# Mutating a minibinder against a staphylococcal heavy metal-associated domain

The surface this binder covers takes in a loop, the helix that follows it, and a neighbouring pair of strands with the turn between them. It belongs to a heavy metal-associated domain-containing protein from Staphylococcus. The binder, an 89-residue miniprotein, faces it with its second and third helices.

Target sequence: MSEQKVKLMEEEMNVYRVQGFTCANCAGKFEKNVKKIPGVQDAKVNCGASKIDVYGNASVEELEKAGAFENLKVSPEKLANQTIQRVKDDT

Starting binder: PMLIRRIRRTIDKMKDLKDETDDEELKEDLQLAINFYQRQADMLETKLDNADSDKEREKVEDDLKDTAKFATRNFKDLREKVILALLLN

Computed backbone of the complex, before any changes:
């Protein structure tokens, strides 16, 4: 059915934990700021669950800069790193 | 006010959705959303009751509109994830 469609971008979705939201308006501002980062095609903030889905590529530093107005803390939650989690420690 | 009731109704829908899923991560996400919007609704209701000027009241109303919008979107996104989890199970 909907296997690997032609939407390669679905595999570039990264989920980040974002802590510090005090209001929904602040979450909306953060989402807008993230969408302005070069390399980000879309973003969906889920302020209740303290997460943002980022479609595209952005560093944690860029994401934290986007939330600096509210002192948001951003950390990776899951995943696009799945492919980078390779063996640095040489199994 | 009507916006506060809309937010609280959305919270109730999140509670129902939480009971419909067996996915522990989605249950946790839903509980966090319930807690967040409950706090927001209570805080904004108090601010609206205590607003001393038309300017302050208008600011609170704008915050209520944003809160209602994000609550609805948050619920719909979580509902979609719950449905997907049930279909994949």
């Amino acid at each position: 059915m909907s296997e690997q469609k032609v939407k390669l971008m679905e595999e570039e979705m990264n989920v980040y934990r974002v802590q510090g939201f005090t209001c929904a308006n602040c979450a909306g501002k953060f989402e807008k700021n993230v969408k302005k980062i070069p390399g980000v095609q879309d973003a969906k903030v889920n302020c209740g669950a303290s997460k943002i889905d980022v479609y595209g590529n952005a560093s944690v530093e860029e994401l934290e800069k986007a939330g600096a107005f509210e002192n948001l803390k951003v950390s990776p939650e899951k995943l696009a790193n799945q492919t980078i989690q390779r063996v640095k420690d040489d199994t | 006010p009507m916006l506060i009731r809309r937010i609280r109704r959305t919270i109730d829908k999140m509670k129902d959705l939480k009971d419909e899923t067996d996915d522990e991560e989605l249950k946790e996400d839903l509980q966090l959303a319930i807690n967040f919007y409950q706090r927001q609704a209570d805080m904004l209701e108090t601010k609206l009751d205590n607003a001393d000027s038309d300017k302050e009241r208008e600011k609170v109303e704008d915050d209520l509109k944003d809160t209602a919008k994000f609550a609805t979107r948050n619920f719909k996104d979580l509902r979609e994830k719950v449905i997907l989890a049930l279909l994949l199970n």

All structures and effects on binding described here come from computer prediction, not from laboratory measurement. Each trial mutates the working design, the best so far, and is compared with it.

## Asp66→Asn and Thr67→Asp

On the binder's third helix, Asp66 hydrogen-bonds to the target's Asn25 and Thr67 grazes its Ala24. What happens to binding with Asp66→Asn and Thr67→Asp?

Predicted binding stays put, and neither mutation is kept. Asn66 preserves the hydrogen bond and packs against Asn25, while Asp67 still only grazes Ala24. Binder Gln40 loses its bond to the backbone of target Thr22, at no evident net cost.

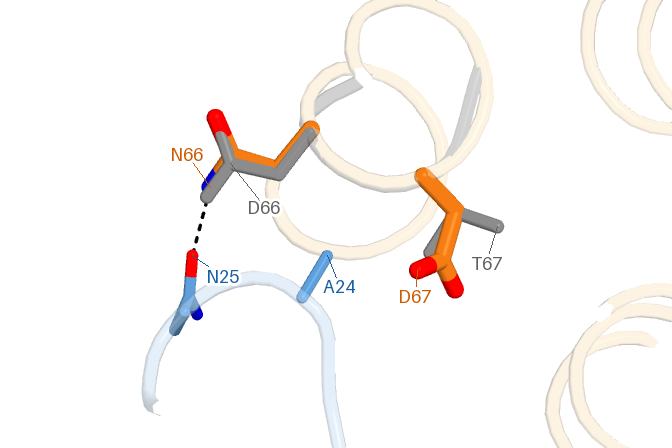
Asp66→Asn and Thr67→Asp near target Ala24 and Asn25, with the old binder laid onto the new pose; old side chains are gray, new ones orange and target residues blue. Only one of the repeated predictions is pictured each time, with dashes for its possible hydrogen bonds; the text follows the consensus of the predictions, so the two can differ.

## Ala33→Tyr and Phe36→Leu

On the second helix, Ala33 rests on target Gly48, and Phe36 packs against target Phe21, Cys23, Cys47 and Gly48. Is binding preserved with Ala33→Tyr and Phe36→Leu?

No, it is predicted to fall sharply, so both are dropped. No reliable pose emerges. Tyrosine may crowd a spot suited to alanine, and leucine may cover too little surface, but this trial cannot separate the two.

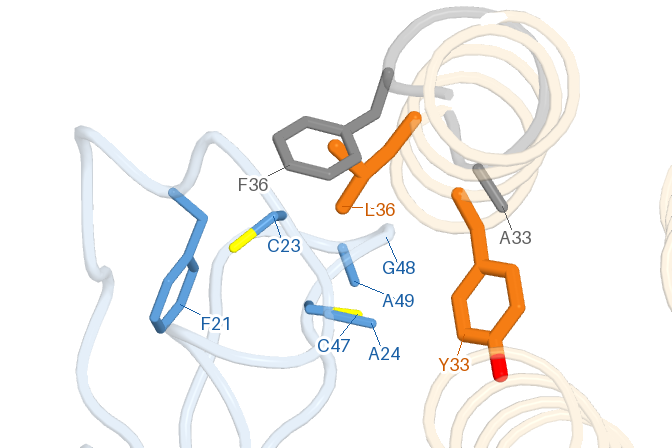
Ala33→Tyr and Phe36→Leu, with target Phe21, Cys23, Ala24 and Cys47 to Ala49.

## Asn74→Arg

Asn74, on the third helix, hydrogen-bonds to the backbone of target Gly48. Is Asn74→Arg bad news?

Yes, predicted binding suffers and asparagine stays. The complex has no trustworthy pose to inspect, though a long, positive side chain plausibly fits poorly so close to the target's backbone.

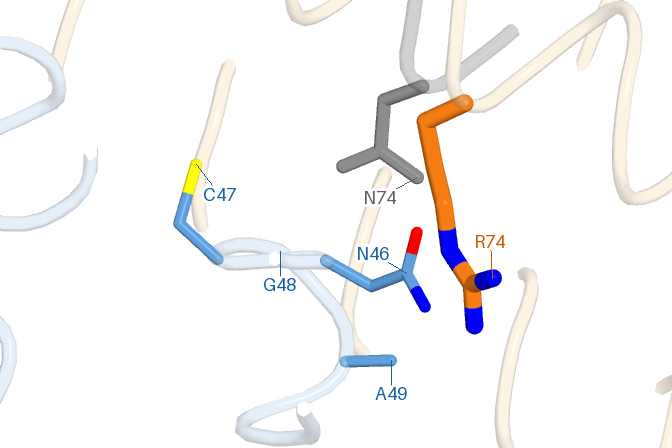
Asn74→Arg, with target Asn46 to Ala49.

## Glu25→Asn

Glu25, on the second helix, forms salt bridges with target Lys51 and Lys78 but also lies near the like-charged Glu77. What is the expected effect of Glu25→Asn?

Next to none, and the working design is unchanged. Asn25 of the binder makes no lasting contact. Losing attraction and repulsion together may roughly balance out.

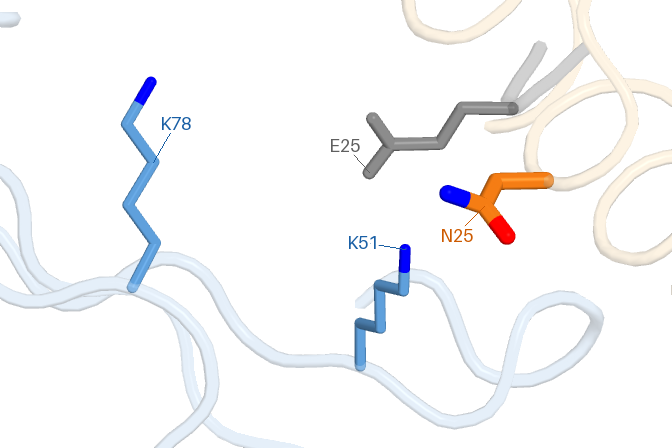
Glu25→Asn, with target Lys51 and Lys78.

## Leu32→His

Leu32, on the second helix, only brushes target Gly48 and Ala49. Suppose Leu32→His is introduced: how does binding respond?

It holds level in the prediction, and histidine is not adopted. His32 just reaches Gly48, so there is probably little packing here to lose.

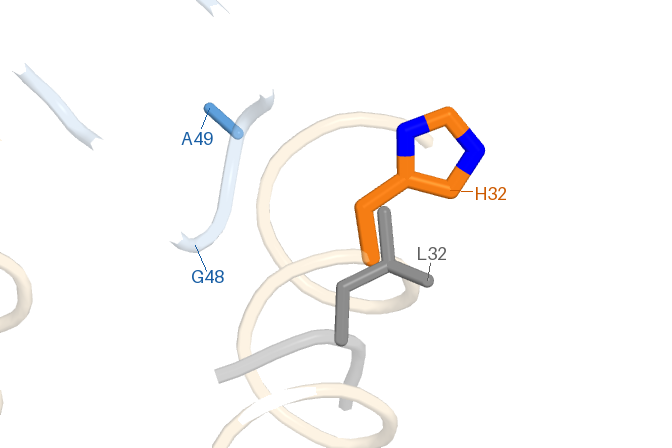
Leu32→His, with target Gly48 and Ala49.

## Leu32→Glu

Does binding survive Leu32→Glu, which puts a negative charge where leucine skims target Gly48 and Ala49?

Yes, predicted binding is essentially preserved, and leucine remains. Glu32 skims the same residues, suggesting a position exposed enough to tolerate a charge.

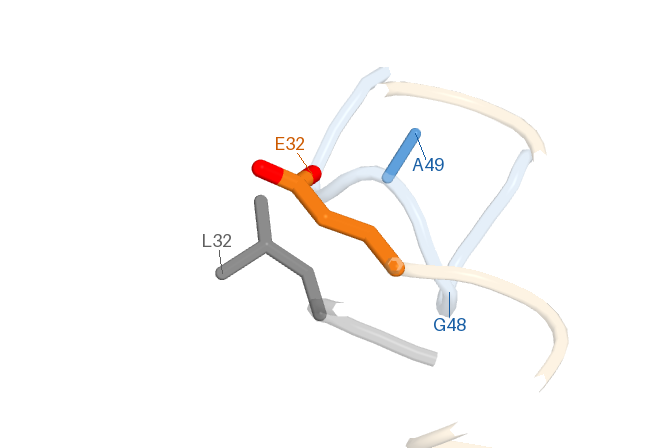
Leu32→Glu, with target Gly48 and Ala49.

## Asp63→Met

Asp63, on the third helix, makes glancing contact with target Asn25. Does Asp63→Met spell trouble?

No, the prediction is neutral, and the mutation is left behind. Met63 finds no steady partner, apparently lying too far out to bury its hydrophobic side chain. Binder Arg73 ends up near the like-charged target Lys35 without an obvious penalty.

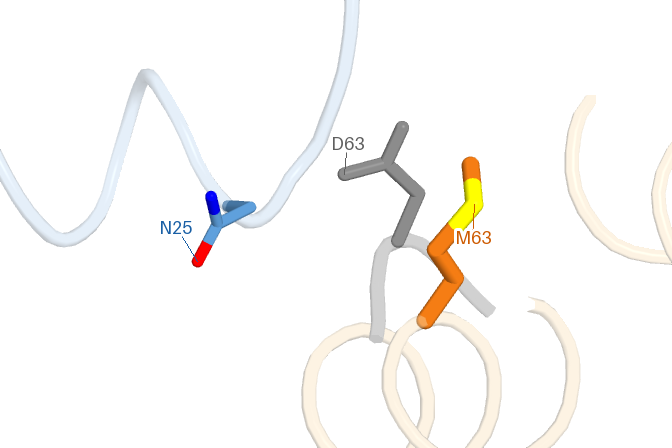
Asp63→Met, with target Asn25.

## Asn74→Asp

What should be expected of Asn74→Asp, which turns the amide bonded to target Gly48's backbone into a carboxylate?

It is expected to enhance binding, and it enters the working design. Asp74 hydrogen-bonds to the backbone of both Cys47 and Gly48 and packs on Asn46. A short carboxylate can accept bonds from successive backbone NH groups, which likely explains the gain. Other binder residues engage too: Asp77 bonds to target Asn46, Leu78 packs against it, and Asp29 packs on target Lys51.

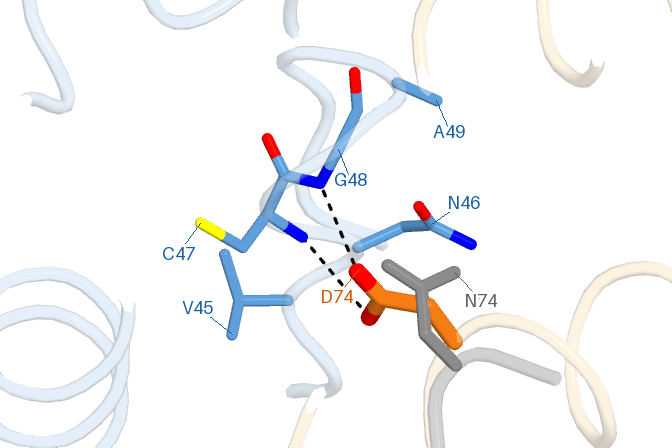
Asn74→Asp, with target Val45 to Ala49.

## Arg73→Tyr and Asp77→Pro

On the third helix, Arg73 forms a salt bridge with target Glu31, while Asp77 bonds to target Asn46 and sits near the like-charged Asp53. Where does binding go with Arg73→Tyr and Asp77→Pro?

Predicted binding decreases, and the pair is discarded. Tyr73 hydrogen-bonds to Glu31 and packs on it and Val45, but Pro77 makes no steady contact and binder Leu78 leaves Asn46. Proline disrupts helical hydrogen bonding, making it the likelier culprit, although neither mutation is tested alone.

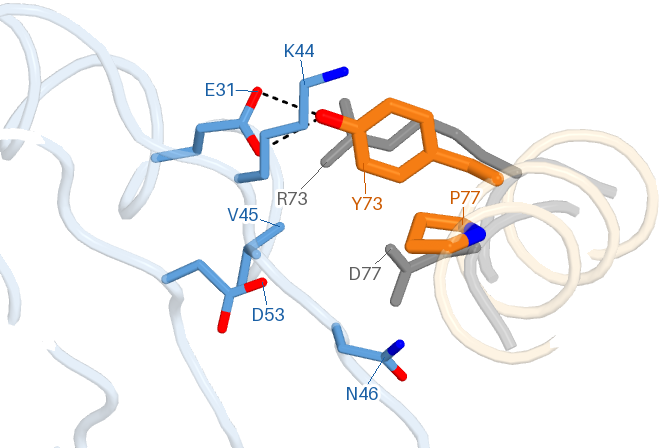
Arg73→Tyr and Asp77→Pro, with target Glu31, Lys44, Val45, Asn46 and Asp53.

## Leu3→Tyr and Asp74→Asn

Leu3, on the first helix, has no steady target contact, whereas Asp74 holds the backbone of target Cys47 and Gly48. Is binding maintained with Leu3→Tyr and Asp74→Asn?

No, the model has it reduced, and neither is kept. Tyr3 stays clear of the target. Asn74 bonds to and packs on Asn46 but gives up the backbone bonds, and binder Leu78 loses its packing. The reversion probably accounts for the drop, in line with aspartate's earlier gain.

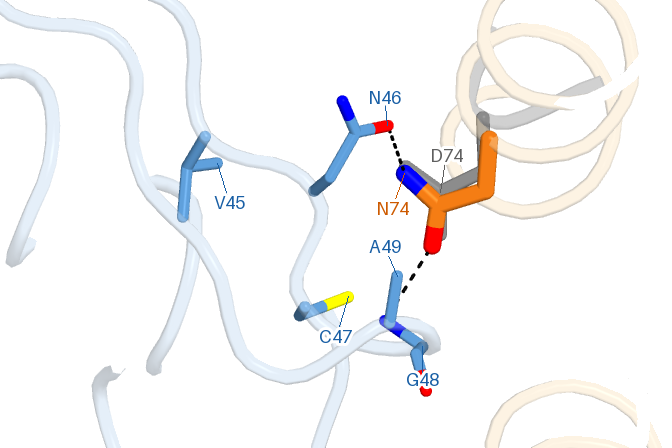
Asp74→Asn, with target Val45 to Ala49.

## Asp77→Gln

Asp77 bonds to target Asn46, with the negative Asp53 of the target close by. Is Asp77→Gln a setback?

No, it is predicted to be neutral, so aspartate stays. Gln77 keeps the Asn46 bond, adds one to the backbone of Val45 and removes the charge repulsion. Binder Glu25 loses its bridge to target Lys78, but the contacts do not clearly explain the lack of a gain.

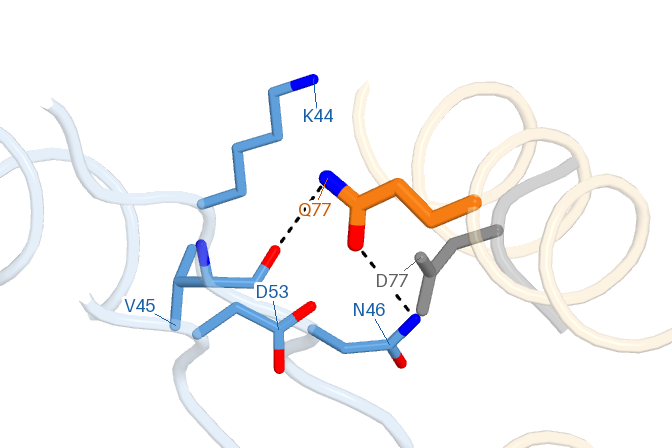
Asp77→Gln, with target Lys44, Val45, Asn46 and Asp53.

## Phe36→His and Asp74→Asn

Phe36 now packs on target Thr22, Cys23, Cys47 and Gly48, and Asp74 bonds to the backbone of the last two. In short, what are Phe36→His and Asp74→Asn expected to do?

They are expected to diminish binding greatly, and both are rejected. No dependable pose is found. The previous trial containing Asp74→Asn lost less, which hints that the smaller, more polar histidine ring adds to the damage.

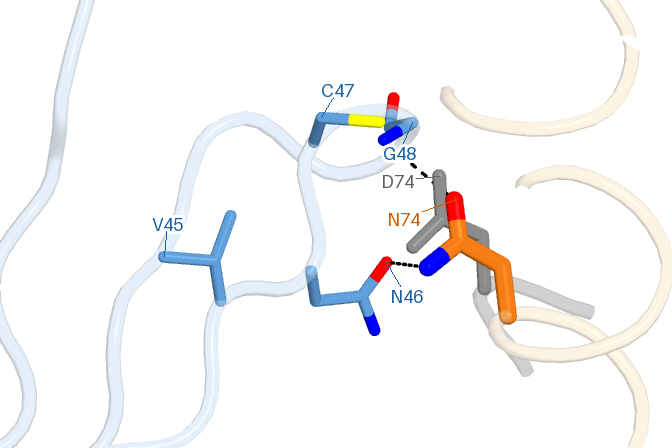
Asp74→Asn, with target Val45 to Gly48.

## Leu32→Asp

Leu32 lightly touches target Arg17, Gly48 and Ala49. What happens with Leu32→Asp?

Predicted binding barely moves, and leucine is retained. Asp32 makes the same faint contacts and no salt bridge with Arg17, while binder Leu78 slips off target Asn46. Position 32 appears to be peripheral.

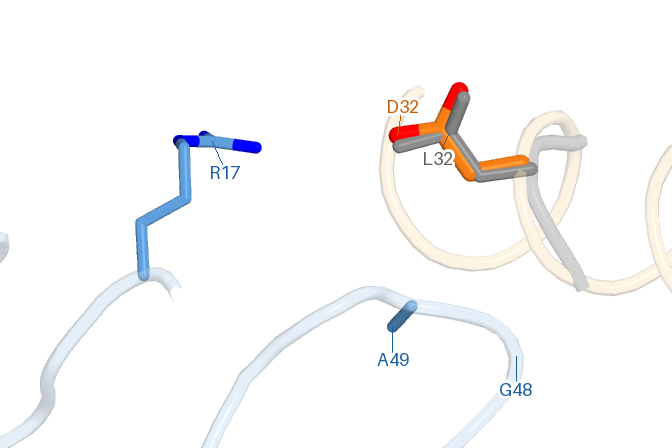
Leu32→Asp, with target Arg17, Gly48 and Ala49.

## Phe36→Ile

Phe36 spans target Thr22, Cys23, Cys47 and Gly48. Does binding hold up with Phe36→Ile?

No, predicted binding weakens, so the ring stays. Ile36 packs only on Gly48. It is hydrophobic, but its compact, branched shape seems unable to reach across to the loop.

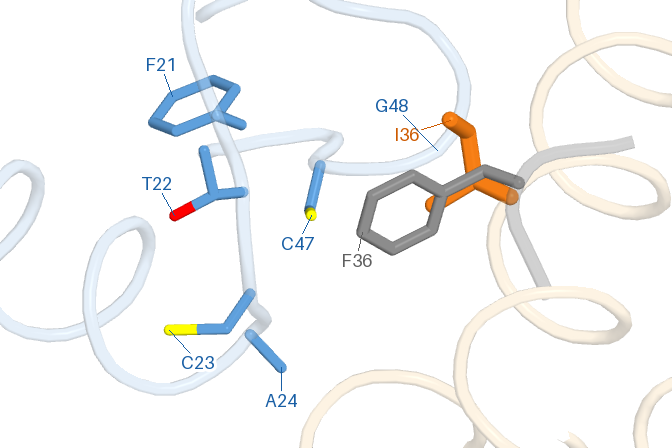
Phe36→Ile, with target Phe21 to Ala24, Cys47 and Gly48.

## Phe70→Met

Phe70, on the third helix, lies against Ala24, Ala27 and Gly28 of the target's helix. Is Phe70→Met bad news?

No, it is very good news: predicted binding rises sharply, and Met70 joins the working design. It keeps Ala24 and trades the other contacts for Val45 and Cys47. A slim, flexible chain can probably settle between the target's helix and strand better than a rigid ring.

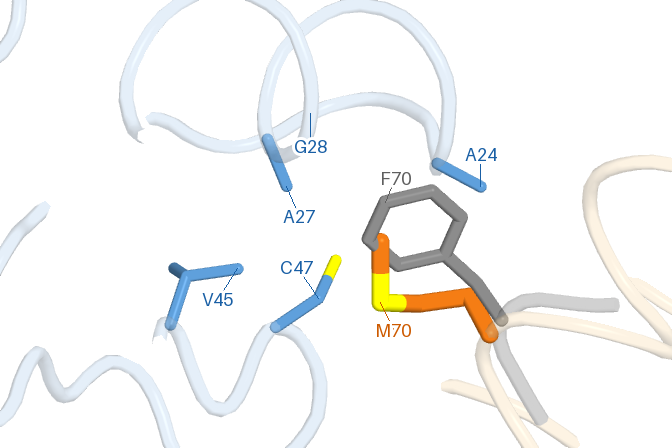
Phe70→Met, with target Ala24, Ala27, Gly28, Val45 and Cys47.

## Phe36→Leu

With Met70 in place, Phe36 packs on target Thr22, Cys47 and Gly48. What is the expected effect of Phe36→Leu alone?

A large loss of binding is expected, and phenylalanine is kept. Leu36 merely grazes Cys47 and Gly48, and binder Asp66 loses its bond to target Asn25. As with isoleucine, hydrophobicity without a broad ring seems insufficient.

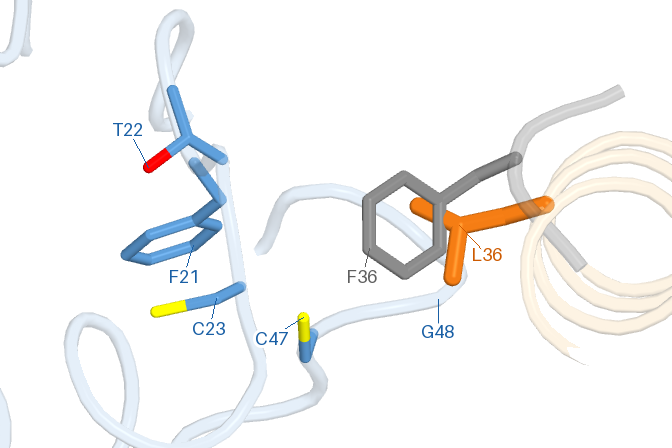
Phe36→Leu, with target Phe21, Thr22, Cys23, Cys47 and Gly48.

## Phe36→Trp and Arg73→Tyr

Phe36 rests on target Thr22, Cys47 and Gly48, while Arg73 bridges to target Glu31 and bonds to the backbone of Val45. What becomes of binding with Phe36→Trp and Arg73→Tyr?

Predicted binding increases, and both are carried forward. Trp36 extends the packing to Phe21 and Cys23 and hydrogen-bonds to the Phe21 backbone, presumably through its ring NH. Tyr73 hydrogen-bonds to Glu31 and packs on it and Val45, while binder Asp66 lets go of target Asn25. Both rings combine packing with a polar contact, which may explain the gain, but neither can be credited alone.

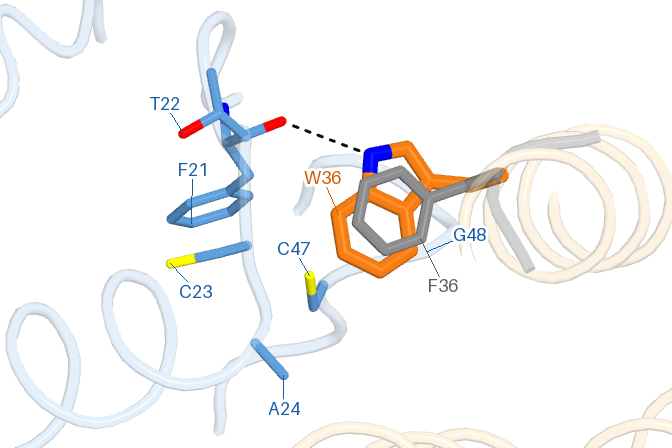
Phe36→Trp, with target Phe21 to Ala24, Cys47 and Gly48.

## Asp29→Tyr

Asp29, on the second helix, packs on target Ala49 and Lys51 and forms a salt bridge with that lysine. Is binding preserved with Asp29→Tyr?

No, it is greatly reduced in the prediction, and aspartate stays. Tyr29 keeps the packing but cannot form the salt bridge. Binder Glu25 also loses its bridges to target Lys51 and Lys78, and binder Lys81 comes near Lys51. That target lysine is thus left without its acidic partners and beside another positive charge, a likely cause of the loss.

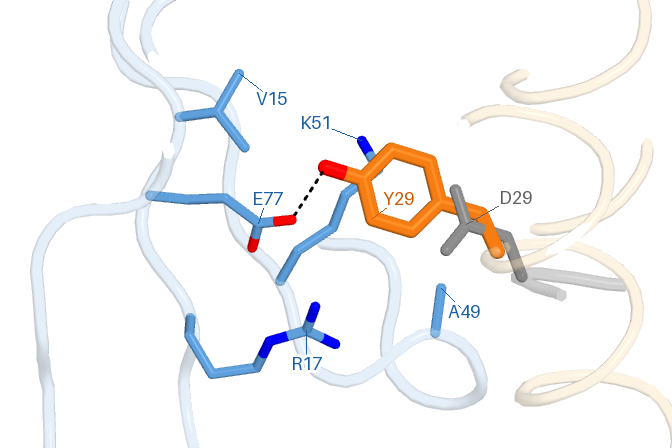
Asp29→Tyr, with target Val15, Arg17, Ala49, Lys51 and Glu77.

## Asp66→Glu and Leu78→Arg

On the third helix, Asp66 now just brushes target Ala24 and Asn25, and Leu78 packs on target Asn46. Do Asp66→Glu and Leu78→Arg hurt?

Yes, predicted binding suffers badly, and neither is adopted. Glu66 packs on Asn25 and Arg78 still meets Asn46, but contacts fail elsewhere. Binder Ala33 and Trp36 lose their bonds to the backbone of target Gly48 and Phe21, respectively, and binder Tyr73 leaves target Val45. The longer side chains may shift the whole binder, though which is responsible is unresolved.

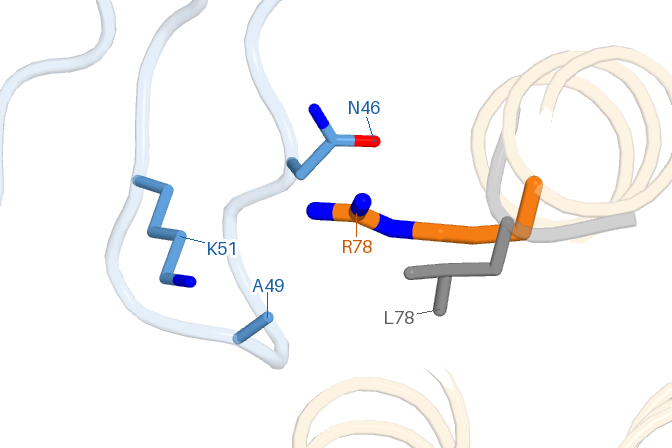
Leu78→Arg, with target Asn46, Ala49 and Lys51.

## What does this target want from a binder?

The best design carries Phe36→Trp, Phe70→Met, Arg73→Tyr and Asn74→Asp. It is predicted to bind far better than the starting binder, with a confidently modelled interface.

Its sequence: PMLIRRIRRTIDKMKDLKDETDDEELKEDLQLAINWYQRQADMLETKLDNADSDKEREKVEDDLKDTAKMATYDFKDLREKVILALLLN

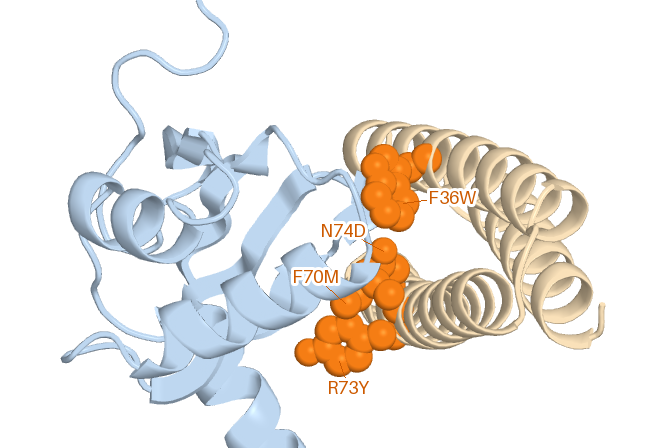
The whole final complex, with the target pale blue, the binder pale orange and the side chains that differ from the start as orange spheres.

The predictions favor a binder that closes around the target's Val45 to Ala49 stretch. Binder position 74 wants aspartate to bond with the backbone of Cys47 and Gly48, and position 70 a flexible hydrophobic methionine between the target's helix and strand. Position 36 wants a large aromatic ring reaching from the Phe21 loop to Gly48. Tryptophan there does best, in combination with binder Tyr73 against target Glu31 and Val45.

Around this core, the predictions favor an acidic residue at binder position 29, facing target Lys51. The best design also keeps Ala33 against target Gly48, Gln40 bonded to the backbone of target Thr22, Asp77 and Leu78 on target Asn46, and Lys81 bridging to target Asp53. Binder positions 25, 32 and 63 tolerate the substitutions tried, and position 77 accepts glutamine.

The predictions argue against leucine or isoleucine at binder position 36, arginine or a return to asparagine at 74, and tyrosine at 29. Tyr33, His36, Pro77 and the Glu66 and Arg78 pair are also suspect in the binder, though each appears only in a losing double mutation.